Student: What is the starting design, and how does it sit?

The target is ketohydroxyglutarate aldolase from Cyanophyceae, possibly one domain of it: MSKINVSVSLDDEHIDQILEVAHNLESAGMKVENMMSGIGVLTGSCDSEKIEVLARVEGVSAVEPERRVQIAPPESEIQ

The starting minibinder is: MEEVLRKVVDLQYYLYGIVLEVAKLDLSNEEKKEILFGIVEDEVKDFYNYHKGQILISERARLKRELQNAGMQVLEWIERLFQ

In silico complex, binder last:
Amino acid sequence: MSKINVSVSLDDEHIDQILEVAHNLESAGMKVENMMSGIGVLTGSCDSEKIEVLARVEGVSAVEPERRVQIAPPESEIQ
Amino acid sequence: MEEVLRKVVDLQYYLYGIVLEVAKLDLSNEEKKEILFGIVEDEVKDFYNYHKGQILISERARLKRELQNAGMQVLEWIERLFQ
């Protein structure tokens, strides 16, 4: 049993209900750490066995392991 | 779809440029953060709504994930700059 970082996307019809969906995701075993409510994405962590349970929550269109492609900000232009 | 994802990269660079412009203003760090969080939120939402009709419904989750990743990198930089 291991913790993984996950990204949860809502279907477009549930974007306005993101707080209710976040509550249901937490009840299903996800620790919700961030959300972008304007596009209906939540990120956080869960036990890897919970991915299928999270995917069955009403309003969820996809649950994926989180991946990050990094683009460095222009740090030298500030300071 | 790959064309749209390349535009997400362009959006991220554009947002980084906006951070630089707001940093120059004679405002408090808290005011700069409020302005920038609003801009990032609005630009990410507007990008999704403009492009979602140009991709398959099954591809929308991937676009949202890539937009979230790009937007969060900008927000994390804003937090570092203006703490």

Tutor: All structures and binding effects here are computed predictions, not measurements. The binder has three helices. Helix 1 lies against the target's I71 to I78, and helix 2 meets target D12, G38 and I39. Helix 3 crosses the target's strands and follows the loop from its R68 onward.

Student: The first trial swaps Q68->Y in helix 3, where glutamine rests on target M36, V41 and T43. What happens?

Tutor: By the model, binding becomes far more likely, making this the best design so far. Tyrosine keeps those contacts, adds target M35 and hydrogen-bonds to T43. Its ring probably covers this largely nonpolar patch better.

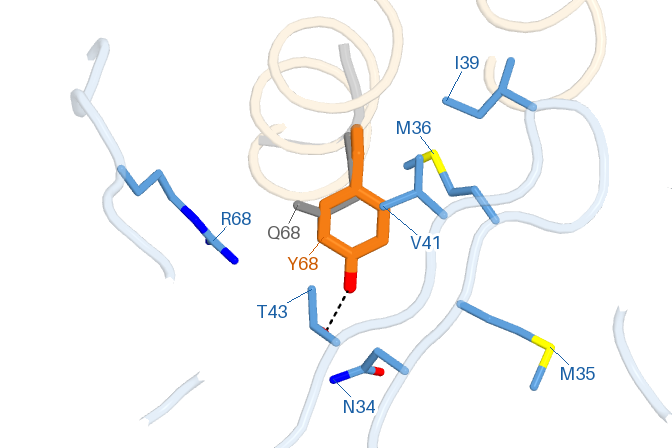
Q68->Y near target M35, M36, V41 and T43, with the old side chain gray, the new orange and target residues blue. Each close-up shows one of several predicted models, with close polar atoms joined by dashes; the discussion ignores those that don't recur across predictions.

Student: What about Y48->I, Y68->V and E76->Y? Binder Y48 hydrogen-bonds to target D12, Y68 covers that patch, and E76 pairs with target R68.

Tutor: The model finds this far less likely to bind and cannot place it reliably. Removing two rings and a charge pair may cost too much, but the swaps can't be judged separately.

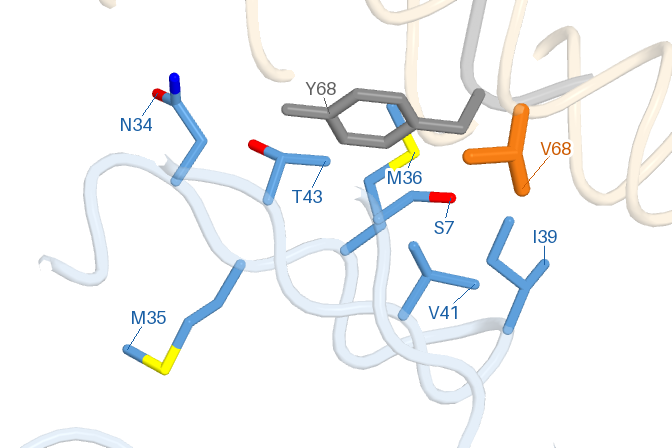
Y68->V near target M35, M36, V41 and T43.

Student: Take V9->L, Q12->I and Y16->V in helix 1. All three touch target I71, and Y16 also bonds to its backbone and lies along A72 to P74.

Tutor: Predicted binding is less likely. None of the replacements holds a lasting contact, and binder Y13 loses target I71 too. Hydrophobicity alone seems insufficient here.

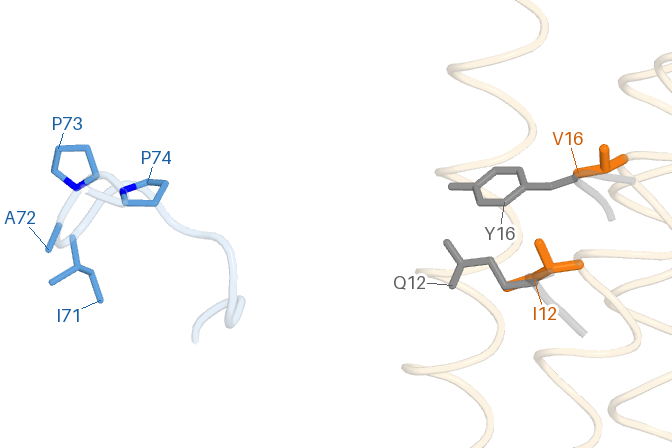
Y16->V and Q12->I beside target I71 to P74.

Student: And Y16->E, R80->M and L81->I? Besides Y16's loop contacts, binder R80 pairs with target E75 and L81 touches target I78.

Tutor: That is also less likely to bind, by the model. The binder shifts, all three positions disengage, and helix 1 lets go of target I71. Both ring packing and the salt bridge may be missed.

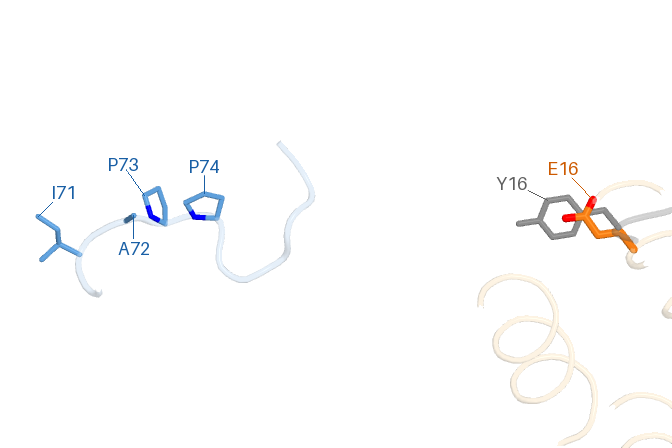
Y16->E beside target I71 to P74.

Student: How does Q73->N fare alone? This helix 3 glutamine hydrogen-bonds to the backbone of target V69 and I71 and touches Q70.

Tutor: The model makes binding less likely. Asparagine retains only the V69 bond. One carbon shorter, it apparently cannot span both backbone sites.

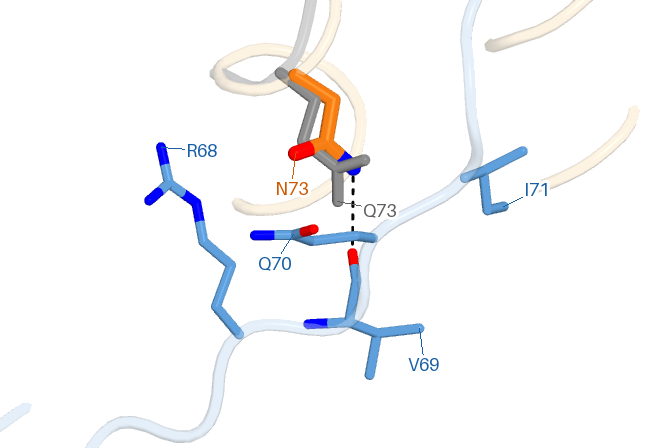
Q73->N beside target R68 to I71.

Student: Suppose we combine L67->F, Q73->F and L81->N. Binder L67 grazes target I39, Q73 makes those backbone bonds, and L81 contacts target I78.

Tutor: The predicted chance of binding falls sharply. F67 and N81 merely brush their partners. F73 lies against target Q70 and P73, but its ring cannot make those bonds, and binder Y16 loses its own to target I71. The loop probably needs polar partners.

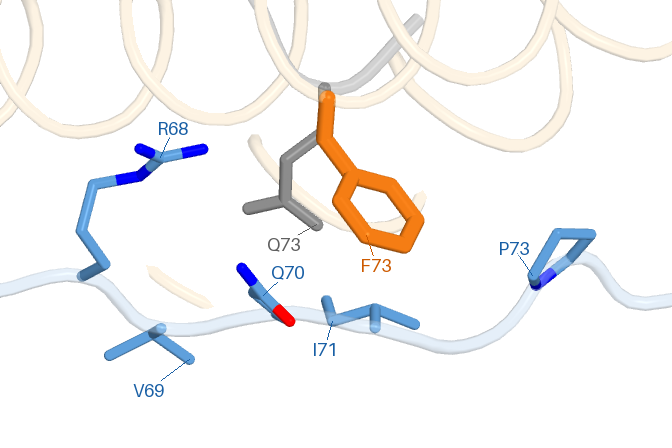
Q73->F near target V69, Q70, I71 and P73.

Student: What of R60->H, where helix 3's arginine forms a salt bridge with target D12?

Tutor: It is less likely to bind, the model says. Histidine hardly reaches D12, although binder K52 picks up a bridge to it. A long, positive side chain seems better suited.

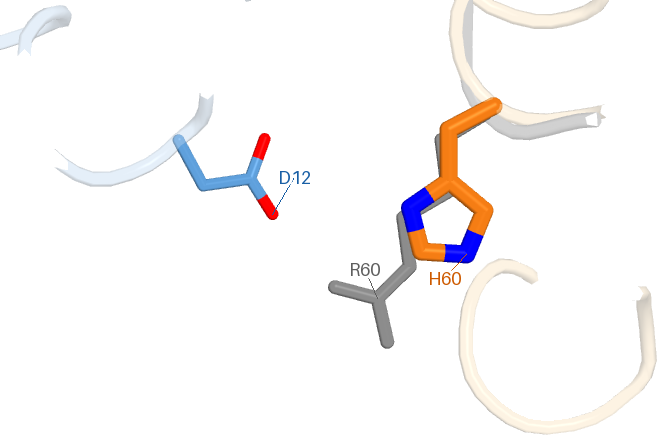
R60->H beside target D12.

Student: Consider Q12->H, R62->E and R65->N. Binder Q12 touches target I71, R62 has no regular partner, and R65 pairs with target E64.

Tutor: Binding is more likely, by the model, so this becomes the best design so far. H12 still touches target I71, and E62 stays unengaged. N65 hydrogen-bonds to target S7, S9 and E64, while binder E66 gains a salt bridge with target R67. That polar network may explain the gain, though no swap is isolated.

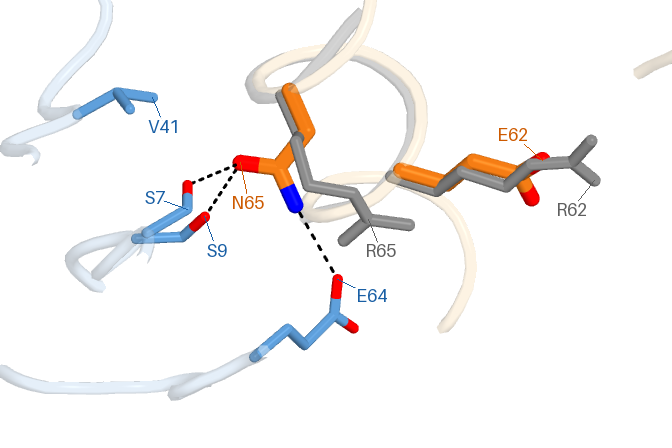
R65->N and R62->E, with target S7, S9, V41 and E64.

Student: From there, what do H12->V, Y13->K and Y16->V do? All three old rings sit against target I71.

Tutor: They leave it far less likely to bind in the model. V12 only skims target A72 and P73, K13 and V16 hold nothing, and binder L20 loses its contacts. The rings plausibly seat helix 1 together.

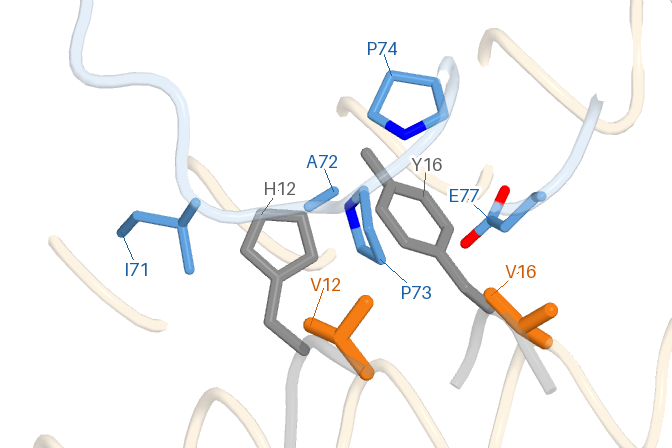
Y16->V and H12->V near target I71 to P74.

Student: What does Q73->N do in this background, with glutamine bridging the backbone of target V69 and I71?

Tutor: Here the model rates binding far less likely. Asparagine keeps target V69 and Q70 and gains a bond to R68, but again misses I71. Binder L20 and W77 also lose contacts, suggesting that glutamine's reach helps align the loop.

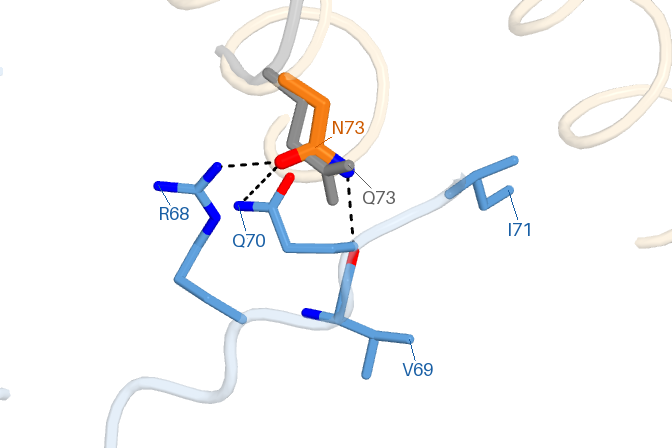
Q73->N with target R68, V69, Q70 and I71.

Student: Now L20->E, D26->N and N65->Q. Binder L20 meets target P74, E77 and I78, D26 is in a loop without steady contact, and N65 makes its polar network.

Tutor: Predicted binding becomes much less likely. E20 bonds to target S76 and retains I78, N26 stays free, and Q65 loses the network. Binder Y16 also slips off target I71. Extra length at 65 or charge at 20 could be responsible.

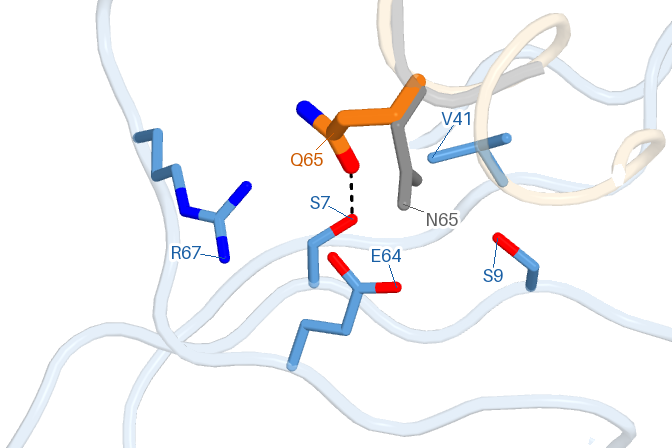
N65->Q near target S7, S9, E64 and R67.

Student: How about L20->I, L75->R and L81->A? Binder L20 and L81 both touch target I78, while L75 grazes target M36.

Tutor: The modelled likelihood of binding is about unchanged, so the best design so far stays. I20 keeps target P74 and E77, and R75 rests on M36. A81 scarcely meets target I78, but binder A23 now does, perhaps compensating.

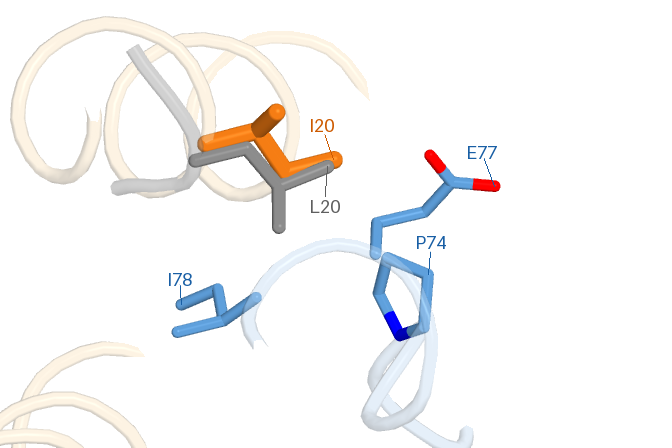
L20->I beside target P74, E77 and I78.

Student: And Y16->S, L20->Q and E76->Q? Binder Y16 and L20 flank target P74, and E76 pairs with target R68.

Tutor: By the model, this is far less likely to bind. S16 and Q76 lose their partners, and Q20 only brushes target I78. Presumably these neutral, polar groups replace neither the packing nor the charge.

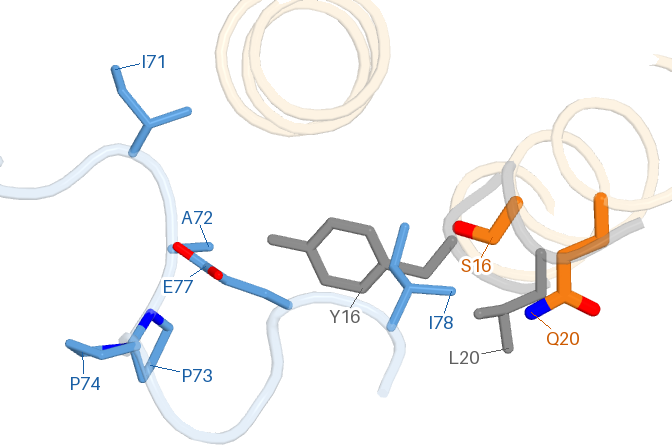
Y16->S and L20->Q along target I71 to P74, E77 and I78.

Student: Take Y16->A, R60->E and A61->S. Binder Y16 lines the loop, R60 pairs with target D12, and A61 grazes target S9 and A62.

Tutor: Binding is far less likely in the prediction. A16 touches only target P74, and E60 puts negative charge beside D12. S61's new bond to target E64 apparently can't offset the lost packing and probable repulsion.

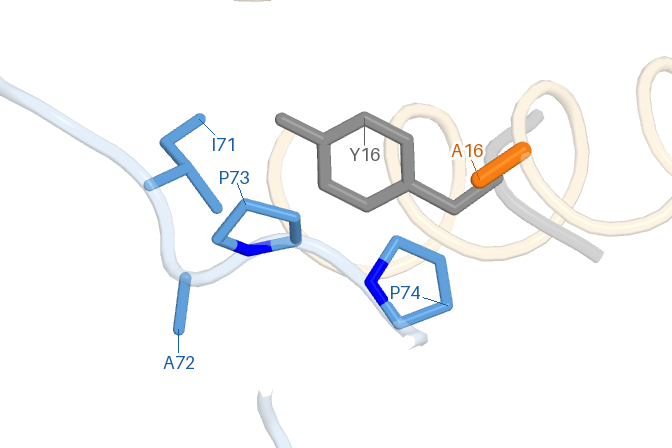
Y16->A beside target I71 to P74.

Student: What follows from H12->W, E66->Q and Y68->F? Binder H12 touches target I71, E66 pairs with target R67, and Y68 covers its patch, bonding to target T43.

Tutor: The model judges it much less likely to bind. W12 still touches target I71, but binder Y13 and Y16 lose it. Q66 forfeits the salt bridge, and F68 keeps the packing without the hydrogen bond. Crowding or either polar loss could matter.

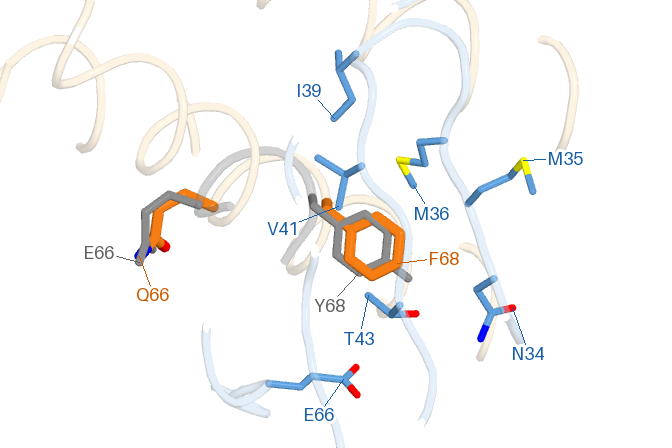
Y68->F and E66->Q, with target M35, M36, V41, T43 and E66.

Student: And K64->N? This helix 3 lysine pairs with target D12, bonds to L10's backbone, and lies across I39 and V41.

Tutor: That makes modelled binding less likely. Asparagine contacts only target I39, including a backbone bond. It probably lacks both the reach and the charge needed.

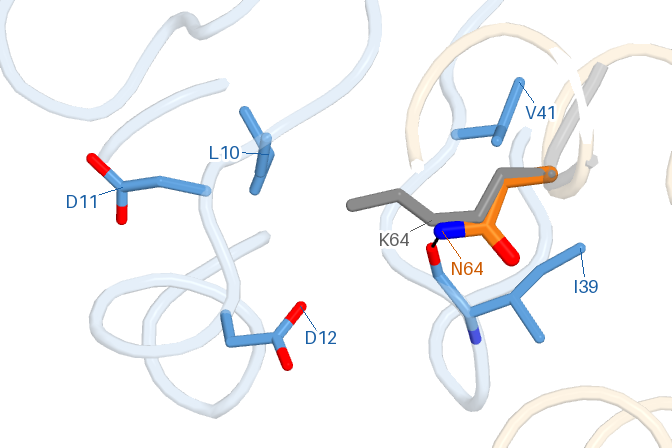
K64->N near target L10, D12, I39 and V41.

Student: Which design is best overall?

Tutor: The one carrying Q68->Y, Q12->H, R62->E and R65->N. By the model, it is far more likely to bind than the start, with a confidently predicted interface.

Its sequence is: MEEVLRKVVDLHYYLYGIVLEVAKLDLSNEEKKEILFGIVEDEVKDFYNYHKGQILISERAELKNELYNAGMQVLEWIERLFQ

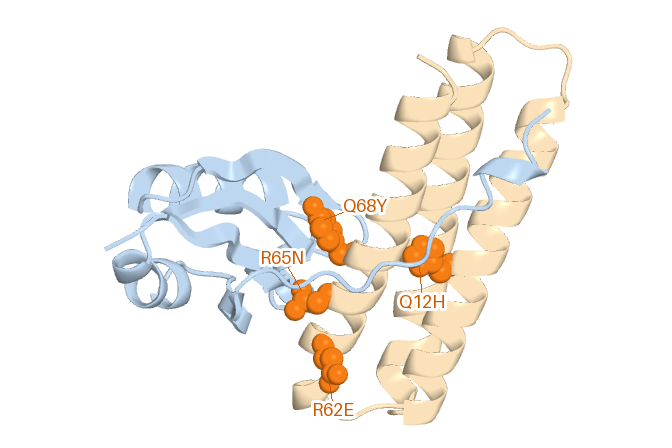
The final complex, with the target pale blue, the binder pale orange and side chains changed from the start as orange spheres.

Student: So what does this target want from a binder?

Tutor: Single swaps give the clearest evidence. The predictions favor tyrosine at binder 68 over the target's M35, M36, V41 and T43, glutamine at 73 to span the loop backbone, and long, positive side chains at 60 and 64 facing target D12.

Combined swaps more tentatively support tyrosine at binder 16, leucine or isoleucine at 20 against target P74, asparagine at 65 near the target's serines, and glutamates at 66 and 76 opposite its arginines. The predictions argue against shortening binder 60, 64 or 73, stripping helix 1 of its rings, or placing negative charge beside target D12.